# Side-chain changes in an antibody Fv modelled against a plasmid stabilization system protein

A helical phenylalanine, set among leucines and lysines, marked the site on the target, a plasmid stabilization system protein. The site was mostly helical, with further leucines supplied by strands. All structures and outcomes here came from computed predictions of the interface, and no affinity was measured.

Target sequence: MTNLILSSSFKRSFKALIKRKPDFKQKIESKLRLLADDPYNPILRTHKLKGKLSGAWACTVEYDCRIVFCFEQNQETLEEEINLIDIGTHDEVY

Starting Fv: VH: QITLKESGPTLVKPTQTLTLTCSFSGFSLSTPNVGVGWIRQPPGKALEWLALITSDDHKDHTTSLKTRLTISKDTSKNQVVLTMTNMDPVDTATYYCARSYLGPGARDYAFDIWGQGTTVTVSS VL: ELVLTQPPSVSAAPGQKVTISCSGSSSDMEILDVSWYQQLPGTAPKLLIYDDDKRASGIPDRFSGSKSGTSATLGITGLQTGDEADYYCGTRDFIYFIWVFGGGTELTVL

Structure prediction before any mutation:
Amino acid sequence: MTNLILSSSFKRSFKALIKRKPDFKQKIESKLRLLADDPYNPILRTHKLKGKLSGAWACTVEYDCRIVFCFEQNQETLEEEINLIDIGTHDEVY
Amino acid sequence: QITLKESGPTLVKPTQTLTLTCSFSGFSLSTPNVGVGWIRQPPGKALEWLALITSDDHKDHTTSLKTRLTISKDTSKNQVVLTMTNMDPVDTATYYCARSYLGPGARDYAFDIWGQGTTVTVSS
Amino acid sequence: ELVLTQPPSVSAAPGQKVTISCSGSSSDMEILDVSWYQQLPGTAPKLLIYDDDKRASGIPDRFSGSKSGTSATLGITGLQTGDEADYYCGTRDFIYFIWVFGGGTELTVL
Repeated sequence: MTNLILSSSFKRSFKALIKRKPDFKQKIESKLRLLADDPYNPILRTHKLKGKLSGAWACTVEYDCRIVFCFEQNQETLEEEINLIDIGTHDEVY
Repeated sequence: QITLKESGPTLVKPTQTLTLTCSFSGFSLSTPNVGVGWIRQPPGKALEWLALITSDDHKDHTTSLKTRLTISKDTSKNQVVLTMTNMDPVDTATYYCARSYLGPGARDYAFDIWGQGTTVTVSS
Repeated sequence: ELVLTQPPSVSAAPGQKVTISCSGSSSDMEILDVSWYQQLPGTAPKLLIYDDDKRASGIPDRFSGSKSGTSATLGITGLQTGDEADYYCGTRDFIYFIWVFGGGTELTVL
């Protein structure tokens, strides 16, 4: 499994999203488990972002909800890590 | 009425494998977003979560013991089984199984119903 | 890995109010849901509070929960001798797919 790292922006967006849509907690956990196991799992619909978010990736939670993340490398272990940047609808994260 | 009951040996020798069974009624692991977890408590000490198995067969283990723990379910028998290898006297504890909901709702992310516990002593 | 820290003991007289804190070692706790459990002497734990501030079925309203930042609090008003127990906070850390419990707090009702 790839380690997931939470950014401050992800935490803020997650709290706002769950306040509006509390039923999404389980759905988000399910997708985070898939993301940690294999970020290229077809169910996630993982893709590169362009423009202002160049260098980041997105995957789908449900409906219009997406997780924005970056691949990073731990400099001591050389292991790949996933930095969670943002979560929300398309308009909220872009 | 929802109940869970732990069963298994009460005395185990060091290096032996412990197998505990949680038998439950009033709910099924065929129901989505439900799980059964194992939590232990050494005498006079705090609760320690060990493992969880969900209705969709995800298995989670506490990091420090993951190489020693195996969790499985038999949905048709309403049973969950915990196996712990290489037992040591420090593993002496009361072992509980408990139901969890992992989805949205009133019992979201909590152990809402617990078994009575079974005390396991590891001694030579 | 997240650690939940509770005071080892608290005490108060019957009829008084007490609070029990649960401090998380990481700001990740800000997005996790906290539950609280009561363990009477010689018995299994019992769920009191889930989702930070919601009472489990059959739990009287003199039990309350809250969370602010990385700290959660269990409040108990109108203390009764039957409230004398150990109290645990817990959370499912859904980022690392583990459960974590606090070290427990022994409540004495004098």

Numbering runs sequentially along each chain. Binder residues carry the prefix VH or VL, and unprefixed residues belong to the target. Each candidate was made from, and compared with, the best design so far, called the parent sequence.

## 1. VH Asn33→Gly / VL Ile31→Val

VH Asn33 in CDR-H1 hydrogen-bonded to Gln26, while VL Ile31 in CDR-L1 lay against Leu6, Lys11, Phe14 and Lys15. The candidate was predicted to bind more tightly and became the parent sequence. The glycine only grazed Gln26 and the valine gave up Leu6, but VH Leu102 now met Gln26 and VL Ile95 reached Leu4. Smaller residues may have let neighbouring loops settle closer, although neither change was tested alone.

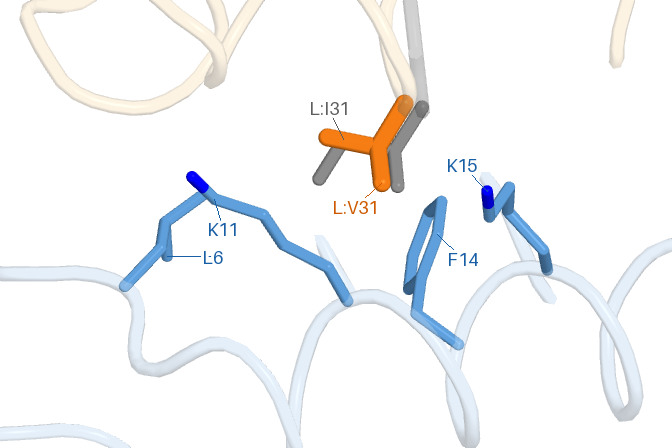
VL Ile31→Val beside Leu6, Lys11, Phe14 and Lys15, with the old side chain gray, the new one orange and target residues blue. The close-ups each come from a single predicted structure, whose polar contacts are dashed; the discussion ignores those that don't recur across predictions.

## 2. VL Val31→Trp

VL Val31 rested against Lys11, Phe14 and Lys15. With tryptophan there, the Fv was predicted to bind far more weakly. No reliable pose emerged, but the indole was probably too large for a space that had accommodated valine and isoleucine.

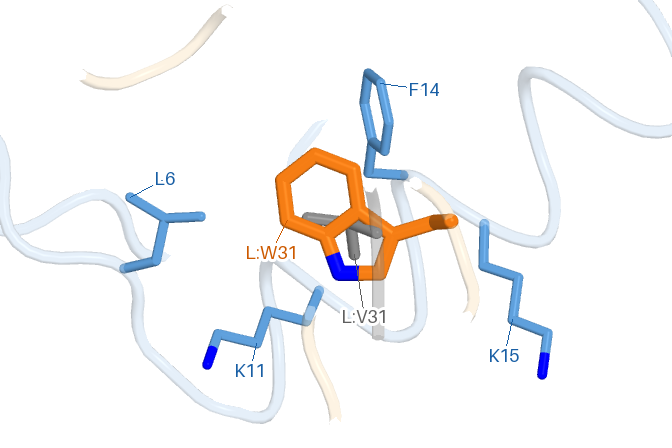
VL Val31→Trp with Leu6, Lys11, Phe14 and Lys15.

## 3. VH Tyr109→Phe / VL Ile95→Val

VH Tyr109 in CDR-H3 leaned on Lys25 and hydrogen-bonded to Glu29, and VL Ile95 in CDR-L3 touched Leu4 and Leu6. Predicted binding was about the same, so the parent sequence was kept. Both replacements preserved their packing, while the hydrogen bond and the VH Leu102 contact with Gln26 disappeared. Neither lost interaction appeared essential.

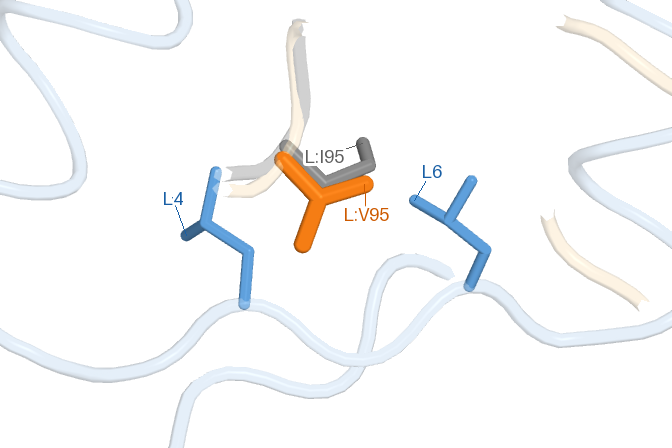
VL Ile95→Val next to Leu4 and Leu6.

## 4. VH Gly105→Tyr / VH Tyr109→Trp

In CDR-H3, VH Gly105 skimmed Pro22 and Asp23, and VH Tyr109 engaged Lys25 and Glu29. This candidate was predicted to bind more weakly. The new tyrosine found no stable partner, and the tryptophan met Lys25 and Glu29 without a hydrogen bond. VH Leu102 also lost Gln26, and VL Asp28 lost Leu6. Since candidate 3 had tolerated losing that hydrogen bond, added bulk was the likelier cause.

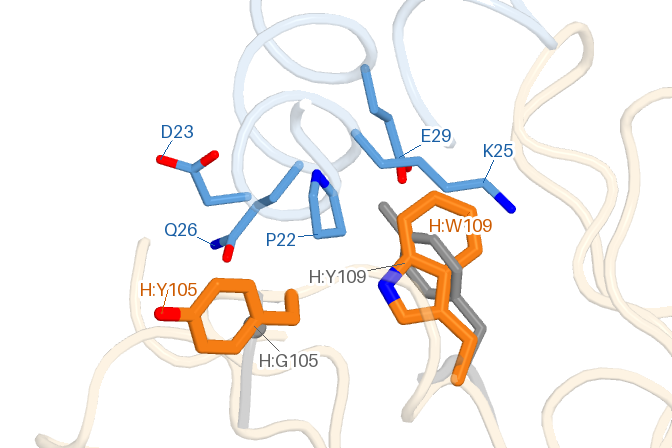
VH Gly105→Tyr / VH Tyr109→Trp with Pro22, Asp23, Lys25, Gln26 and Glu29.

## 5. VL Arg92→Pro / VL Phe97→Tyr

In CDR-L3, VL Arg92 formed a salt bridge with Glu29, and VL Phe97 contacted Met1, Glu29, Leu32 and Arg33. The resulting Fv was predicted to bind much more weakly and could not be placed with confidence. Proline removed a charge and may have distorted the loop, while tyrosine brought a hydroxyl to a partly nonpolar surface. Either could have been responsible.

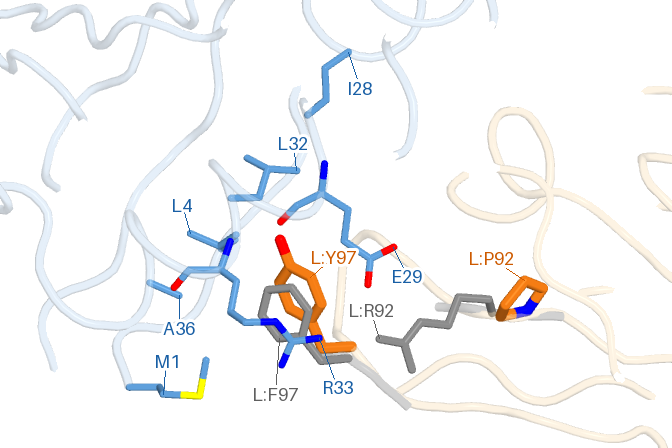
VL Arg92→Pro / VL Phe97→Tyr overlaid on the parent pose near Met1, Glu29, Leu32 and Arg33.

## 6. VH Ala106→Val

VH Ala106 in CDR-H3 made only glancing contact with Pro22, Asp23, Lys25 and Gln26. The change left predicted binding essentially unaltered and was not retained. Valine made no lasting target contact, and VH Leu102 slipped off Gln26. This side chain seemed peripheral to the interface.

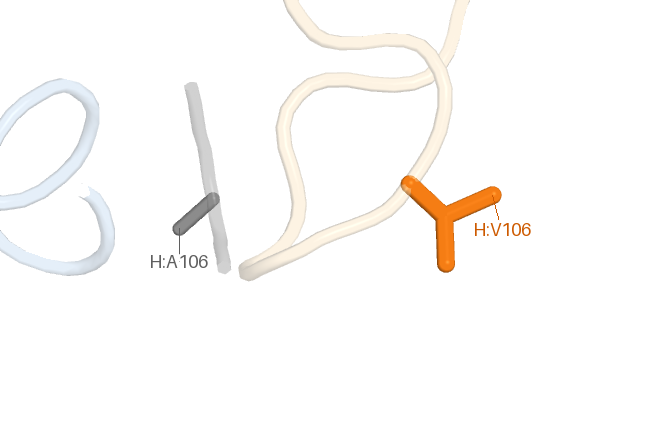
VH Ala106→Val, with the parent overlaid on the candidate's pose and no target residue near enough to draw.

## 7. VH Gly105→Leu / VL Phe94→Leu

VH Gly105 lay at the edge of Pro22 and Asp23, whereas VL Phe94 in CDR-L3 pressed against Phe14, Glu29 and Leu32. Much weaker binding was predicted, with no dependable pose. Leucine may have filled the aromatic ring's place poorly, or replacing the glycine may have strained CDR-H3.

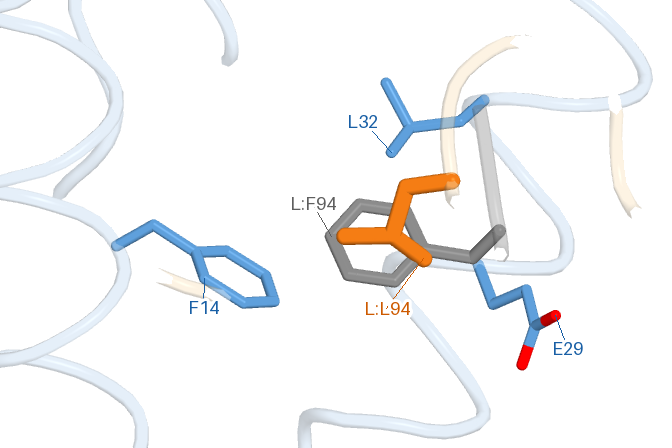
VL Phe94→Leu among Phe14, Glu29 and Leu32.

## 8. VL Arg92→Glu

VL Arg92 paired with Glu29 but also sat near the like-charged Arg33. After this charge reversal, the Fv was predicted to bind far more weakly. Its placement was too uncertain to assign contacts. Trading a salt bridge for repulsion from Glu29 probably outweighed any attraction to Arg33.

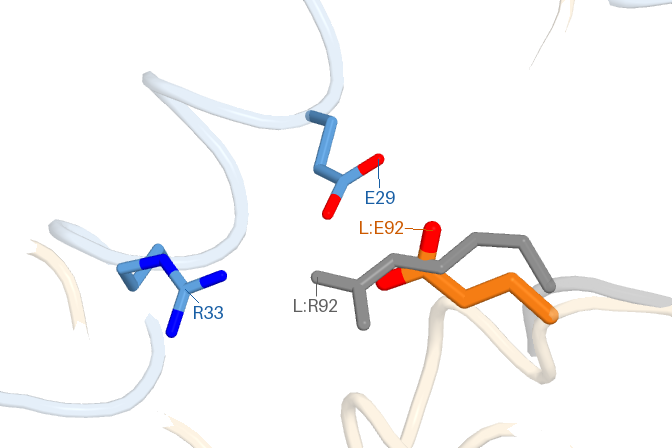
VL Arg92→Glu overlaid on the parent pose beside Glu29 and Arg33.

## 9. VL Ser27→Tyr / VL Ile95→Tyr

VL Ser27 in CDR-L1 hydrogen-bonded to Lys11, and VL Ile95 covered the strand residues Leu4 and Leu6. Predicted binding fell sharply, and no trustworthy complex was obtained. Either ring could have crowded the interface, and the serine's hydrogen bond may also have been missed.

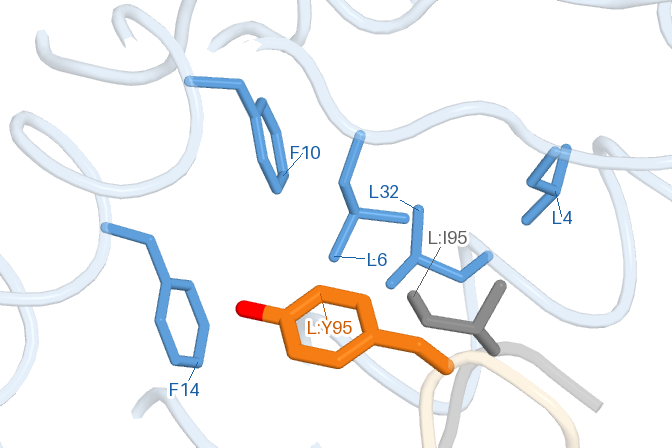
VL Ile95→Tyr with Leu4, Leu6, Phe10, Phe14 and Leu32.

## 10. VL Tyr96→Lys

VL Tyr96 in CDR-L3 had no consistent contact with the target. The lysine variant was predicted to bind far more tightly and became the parent sequence. Lysine only brushed Asn3, Leu4 and Ile5, while neighbouring VL Phe97 gained Ala36 and lost Glu29 and Leu32. These contacts did not explain so large a gain, though the loop may have sat more comfortably without the tyrosine.

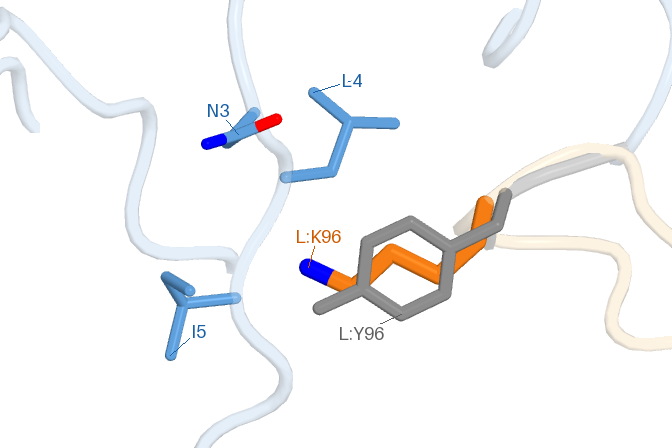
VL Tyr96→Lys near Asn3, Leu4 and Ile5.

## 11. VH Arg107→Tyr / VL Arg92→His

VH Arg107 in CDR-H3 lay against Ile18 and made a backbone hydrogen bond to Gln26, and VL Arg92 bridged to Glu29. The candidate was predicted to bind much more weakly. Tyrosine touched only Pro22, and histidine offered Glu29 a hydrogen bond in place of the salt bridge. A cost from losing that charge pair would agree with candidates 5 and 8, but the VH change may also have contributed.

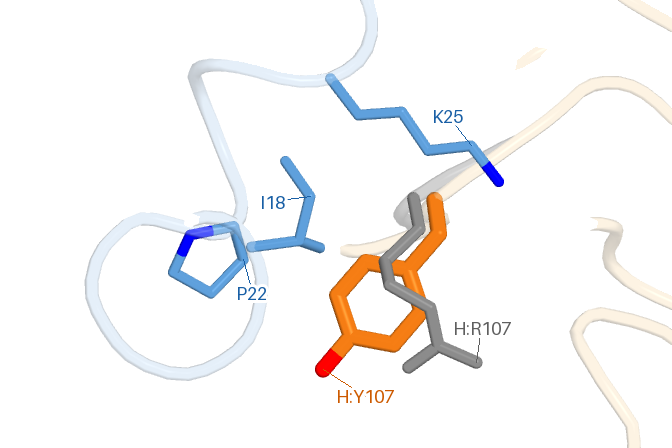
VH Arg107→Tyr with Ile18, Pro22 and Lys25.

## 12. VL Glu30→Asp / VL Phe97→Asn

In the parent sequence, VL Glu30 in CDR-L1 scarcely reached Lys11 and Lys15, and VL Phe97 rested on Met1, Arg33 and Ala36. Together, the changes gave far weaker predicted binding. Aspartate formed a salt bridge with Lys15, and asparagine hydrogen-bonded to Arg33 but left Met1 and Ala36. The new polar bonds apparently did not repay the lost hydrophobic packing.

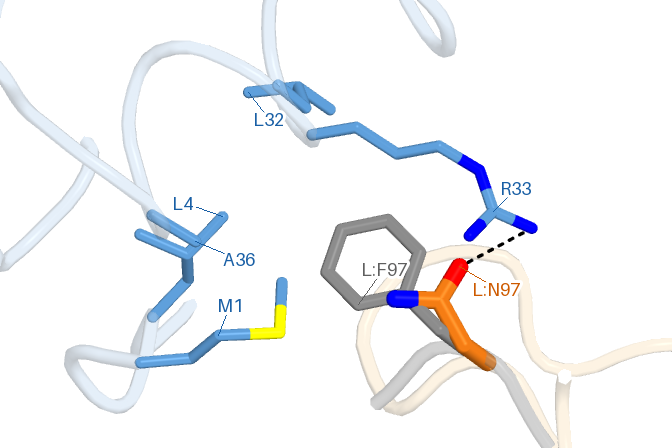
VL Phe97→Asn beside Met1, Leu4, Leu32, Arg33 and Ala36.

## 13. VH His58→Asn / VH Gly103→Pro

VH His58 in CDR-H2 touched Arg33, and VH Gly103 in CDR-H3 had no persistent target partner. This Fv was predicted to bind more tightly, and both changes were carried forward. Asparagine stayed against Arg33, and proline remained off the target. Elsewhere, VH Arg107 gained Pro22, VH Asp108 hydrogen-bonded to Gln26, and VL Phe97 exchanged Ala36 for Leu32. Proline may have stiffened CDR-H3 in a useful shape, but its effect was not separated from the asparagine's.

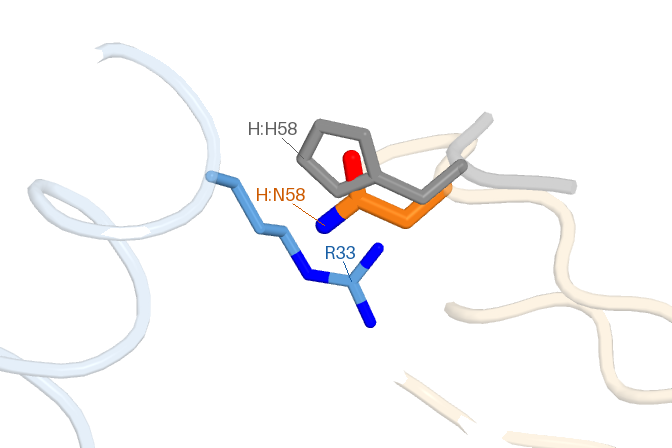
VH His58→Asn next to Arg33.

## 14. VL Asp28→Ile / VL Phe94→Asp

VL Asp28 in CDR-L1 touched Leu6 and formed a salt bridge with Lys11, while VL Phe94 sat among Phe14, Lys25, Glu29 and Leu32. The variant was predicted to bind far more weakly, and its pose was unresolved. Plausible causes were the lost salt bridge and a carboxylate placed beside nonpolar residues and the acidic Glu29.

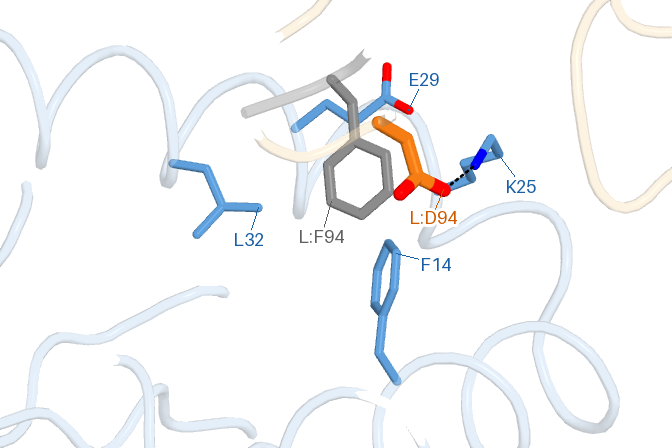
VL Phe94→Asp among Phe14, Lys25, Glu29 and Leu32.

## 15. VH Leu102→Thr / VH Arg107→Thr

VH Leu102 lay against Gln26, and VH Arg107 spanned Ile18 and Pro22 with a backbone hydrogen bond to Gln26. With both threonines, predicted binding dropped steeply. VH Thr102 hydrogen-bonded to Gln26, and VH Thr107 kept the packing but not the backbone bond. VH Asp108 and VH Tyr109 also lost Gln26, and VL Glu30 lost its salt bridge to Lys15. The pattern suggested a broad loosening of CDR-H3 around Gln26.

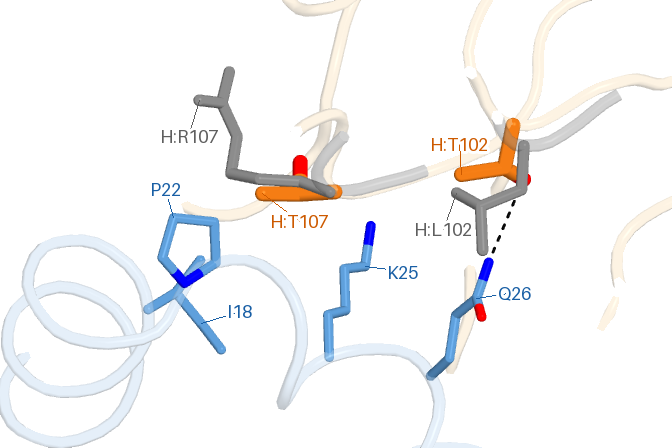
VH Leu102→Thr / VH Arg107→Thr with Ile18, Pro22, Lys25 and Gln26.

## 16. VL Asp28→Gln / VL Ile95→Leu

VL Asp28 paired with Lys11 and shared Leu6 with VL Ile95, which also touched Leu4. This candidate was predicted to bind more weakly. Leucine preserved the strand contacts, but glutamine merely grazed Leu6, and VL Glu30 switched its salt bridge from Lys15 to Lys11. The missing negative charge was the likelier cause, since VL Glu30 served one lysine at the other's expense.

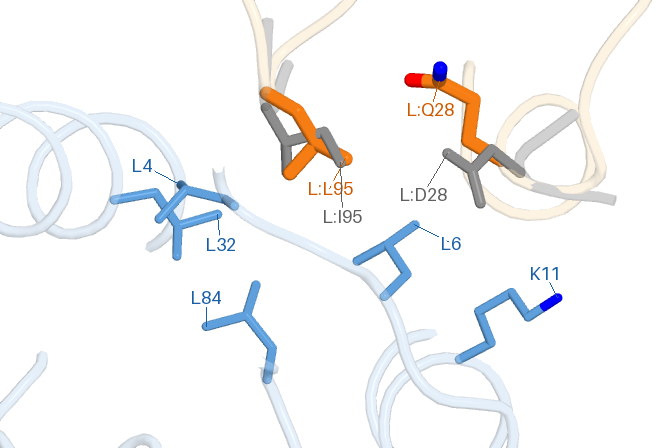
VL Asp28→Gln / VL Ile95→Leu with Leu4, Leu6, Lys11, Leu32 and Leu84.

## 17. VL Phe94→Tyr / VL Phe97→Trp

Both phenylalanines contacted Glu29 and Leu32, with VL Phe94 also on Phe14 and Lys25, and VL Phe97 on Met1 and Arg33. With the larger aromatics, the Fv was predicted to bind much more weakly. Tyrosine lost Leu32, while tryptophan left Glu29 and added Leu4 and Ala36. VH Arg107 lost Pro22, and VH Asp108 and VH Tyr109 lost Gln26. Extra bulk in CDR-L3 may have shifted CDR-H3 away from the target.

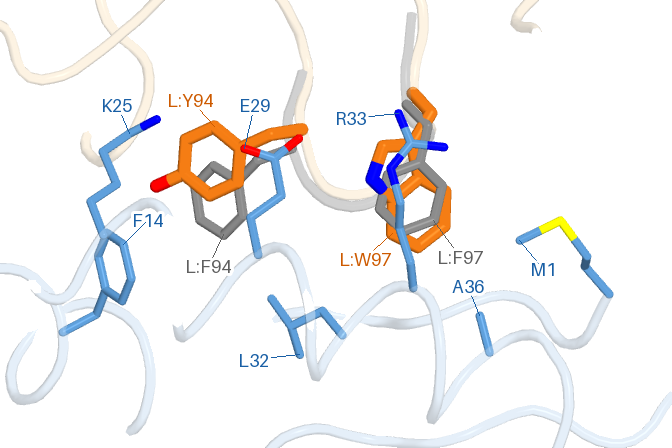
VL Phe94→Tyr / VL Phe97→Trp with Met1, Phe14, Lys25, Glu29, Leu32, Arg33 and Ala36.

## Final design and target preferences

Candidate 13 was the best overall, carrying VH Asn33→Gly / VH His58→Asn / VH Gly103→Pro / VL Ile31→Val / VL Tyr96→Lys. Its interface was modelled with confidence, and it was predicted to bind far more tightly than the starting Fv.

Final Fv: VH: QITLKESGPTLVKPTQTLTLTCSFSGFSLSTPGVGVGWIRQPPGKALEWLALITSDDNKDHTTSLKTRLTISKDTSKNQVVLTMTNMDPVDTATYYCARSYLPPGARDYAFDIWGQGTTVTVSS VL: ELVLTQPPSVSAAPGQKVTISCSGSSSDMEVLDVSWYQQLPGTAPKLLIYDDDKRASGIPDRFSGSKSGTSATLGITGLQTGDEADYYCGTRDFIKFIWVFGGGTELTVL

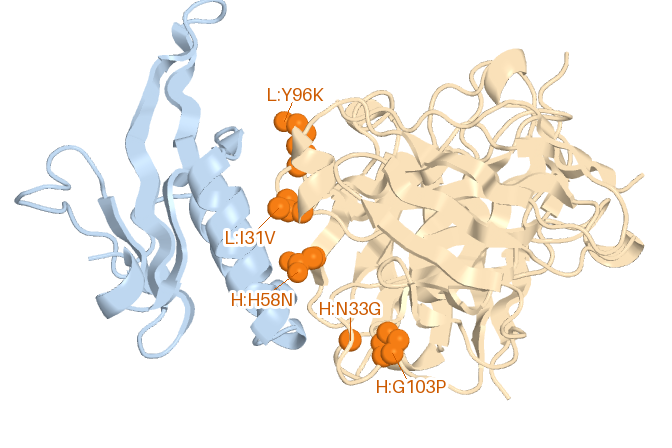
The final complex, with the target pale blue, the binder pale orange and side chains that differ from the start as orange spheres.

The predictions favored a closely fitted hydrophobic centre: VL Phe94 against Phe14 and Leu32, VL Phe97 against Met1 and Leu32, a compact VL Val31, and an aliphatic residue at VL position 95 over Leu4 and Leu6. Around it they favored complementary charges, with VL Arg92 facing Glu29 and VL Asp28 facing Lys11. The final model also paired VL Glu30 with Lys15, VL Asp33 and VH Asp108 with Lys25, and VH Asp60 with Arg33, although these pairs were not tested individually.

In CDR-H3, the preferred design kept VH Leu102 and VH Arg107 around Gln26. Positions with little direct contact also mattered, most clearly VL position 96, where lysine was strongly preferred to tyrosine.

The predictions argued most directly against tryptophan at VL position 31 and an acid at VL position 92. Paired changes further suggested avoiding bulk at VH position 105, loss of the VL Asp28 charge, and smaller, larger or more polar replacements for VL Phe94 and VL Phe97.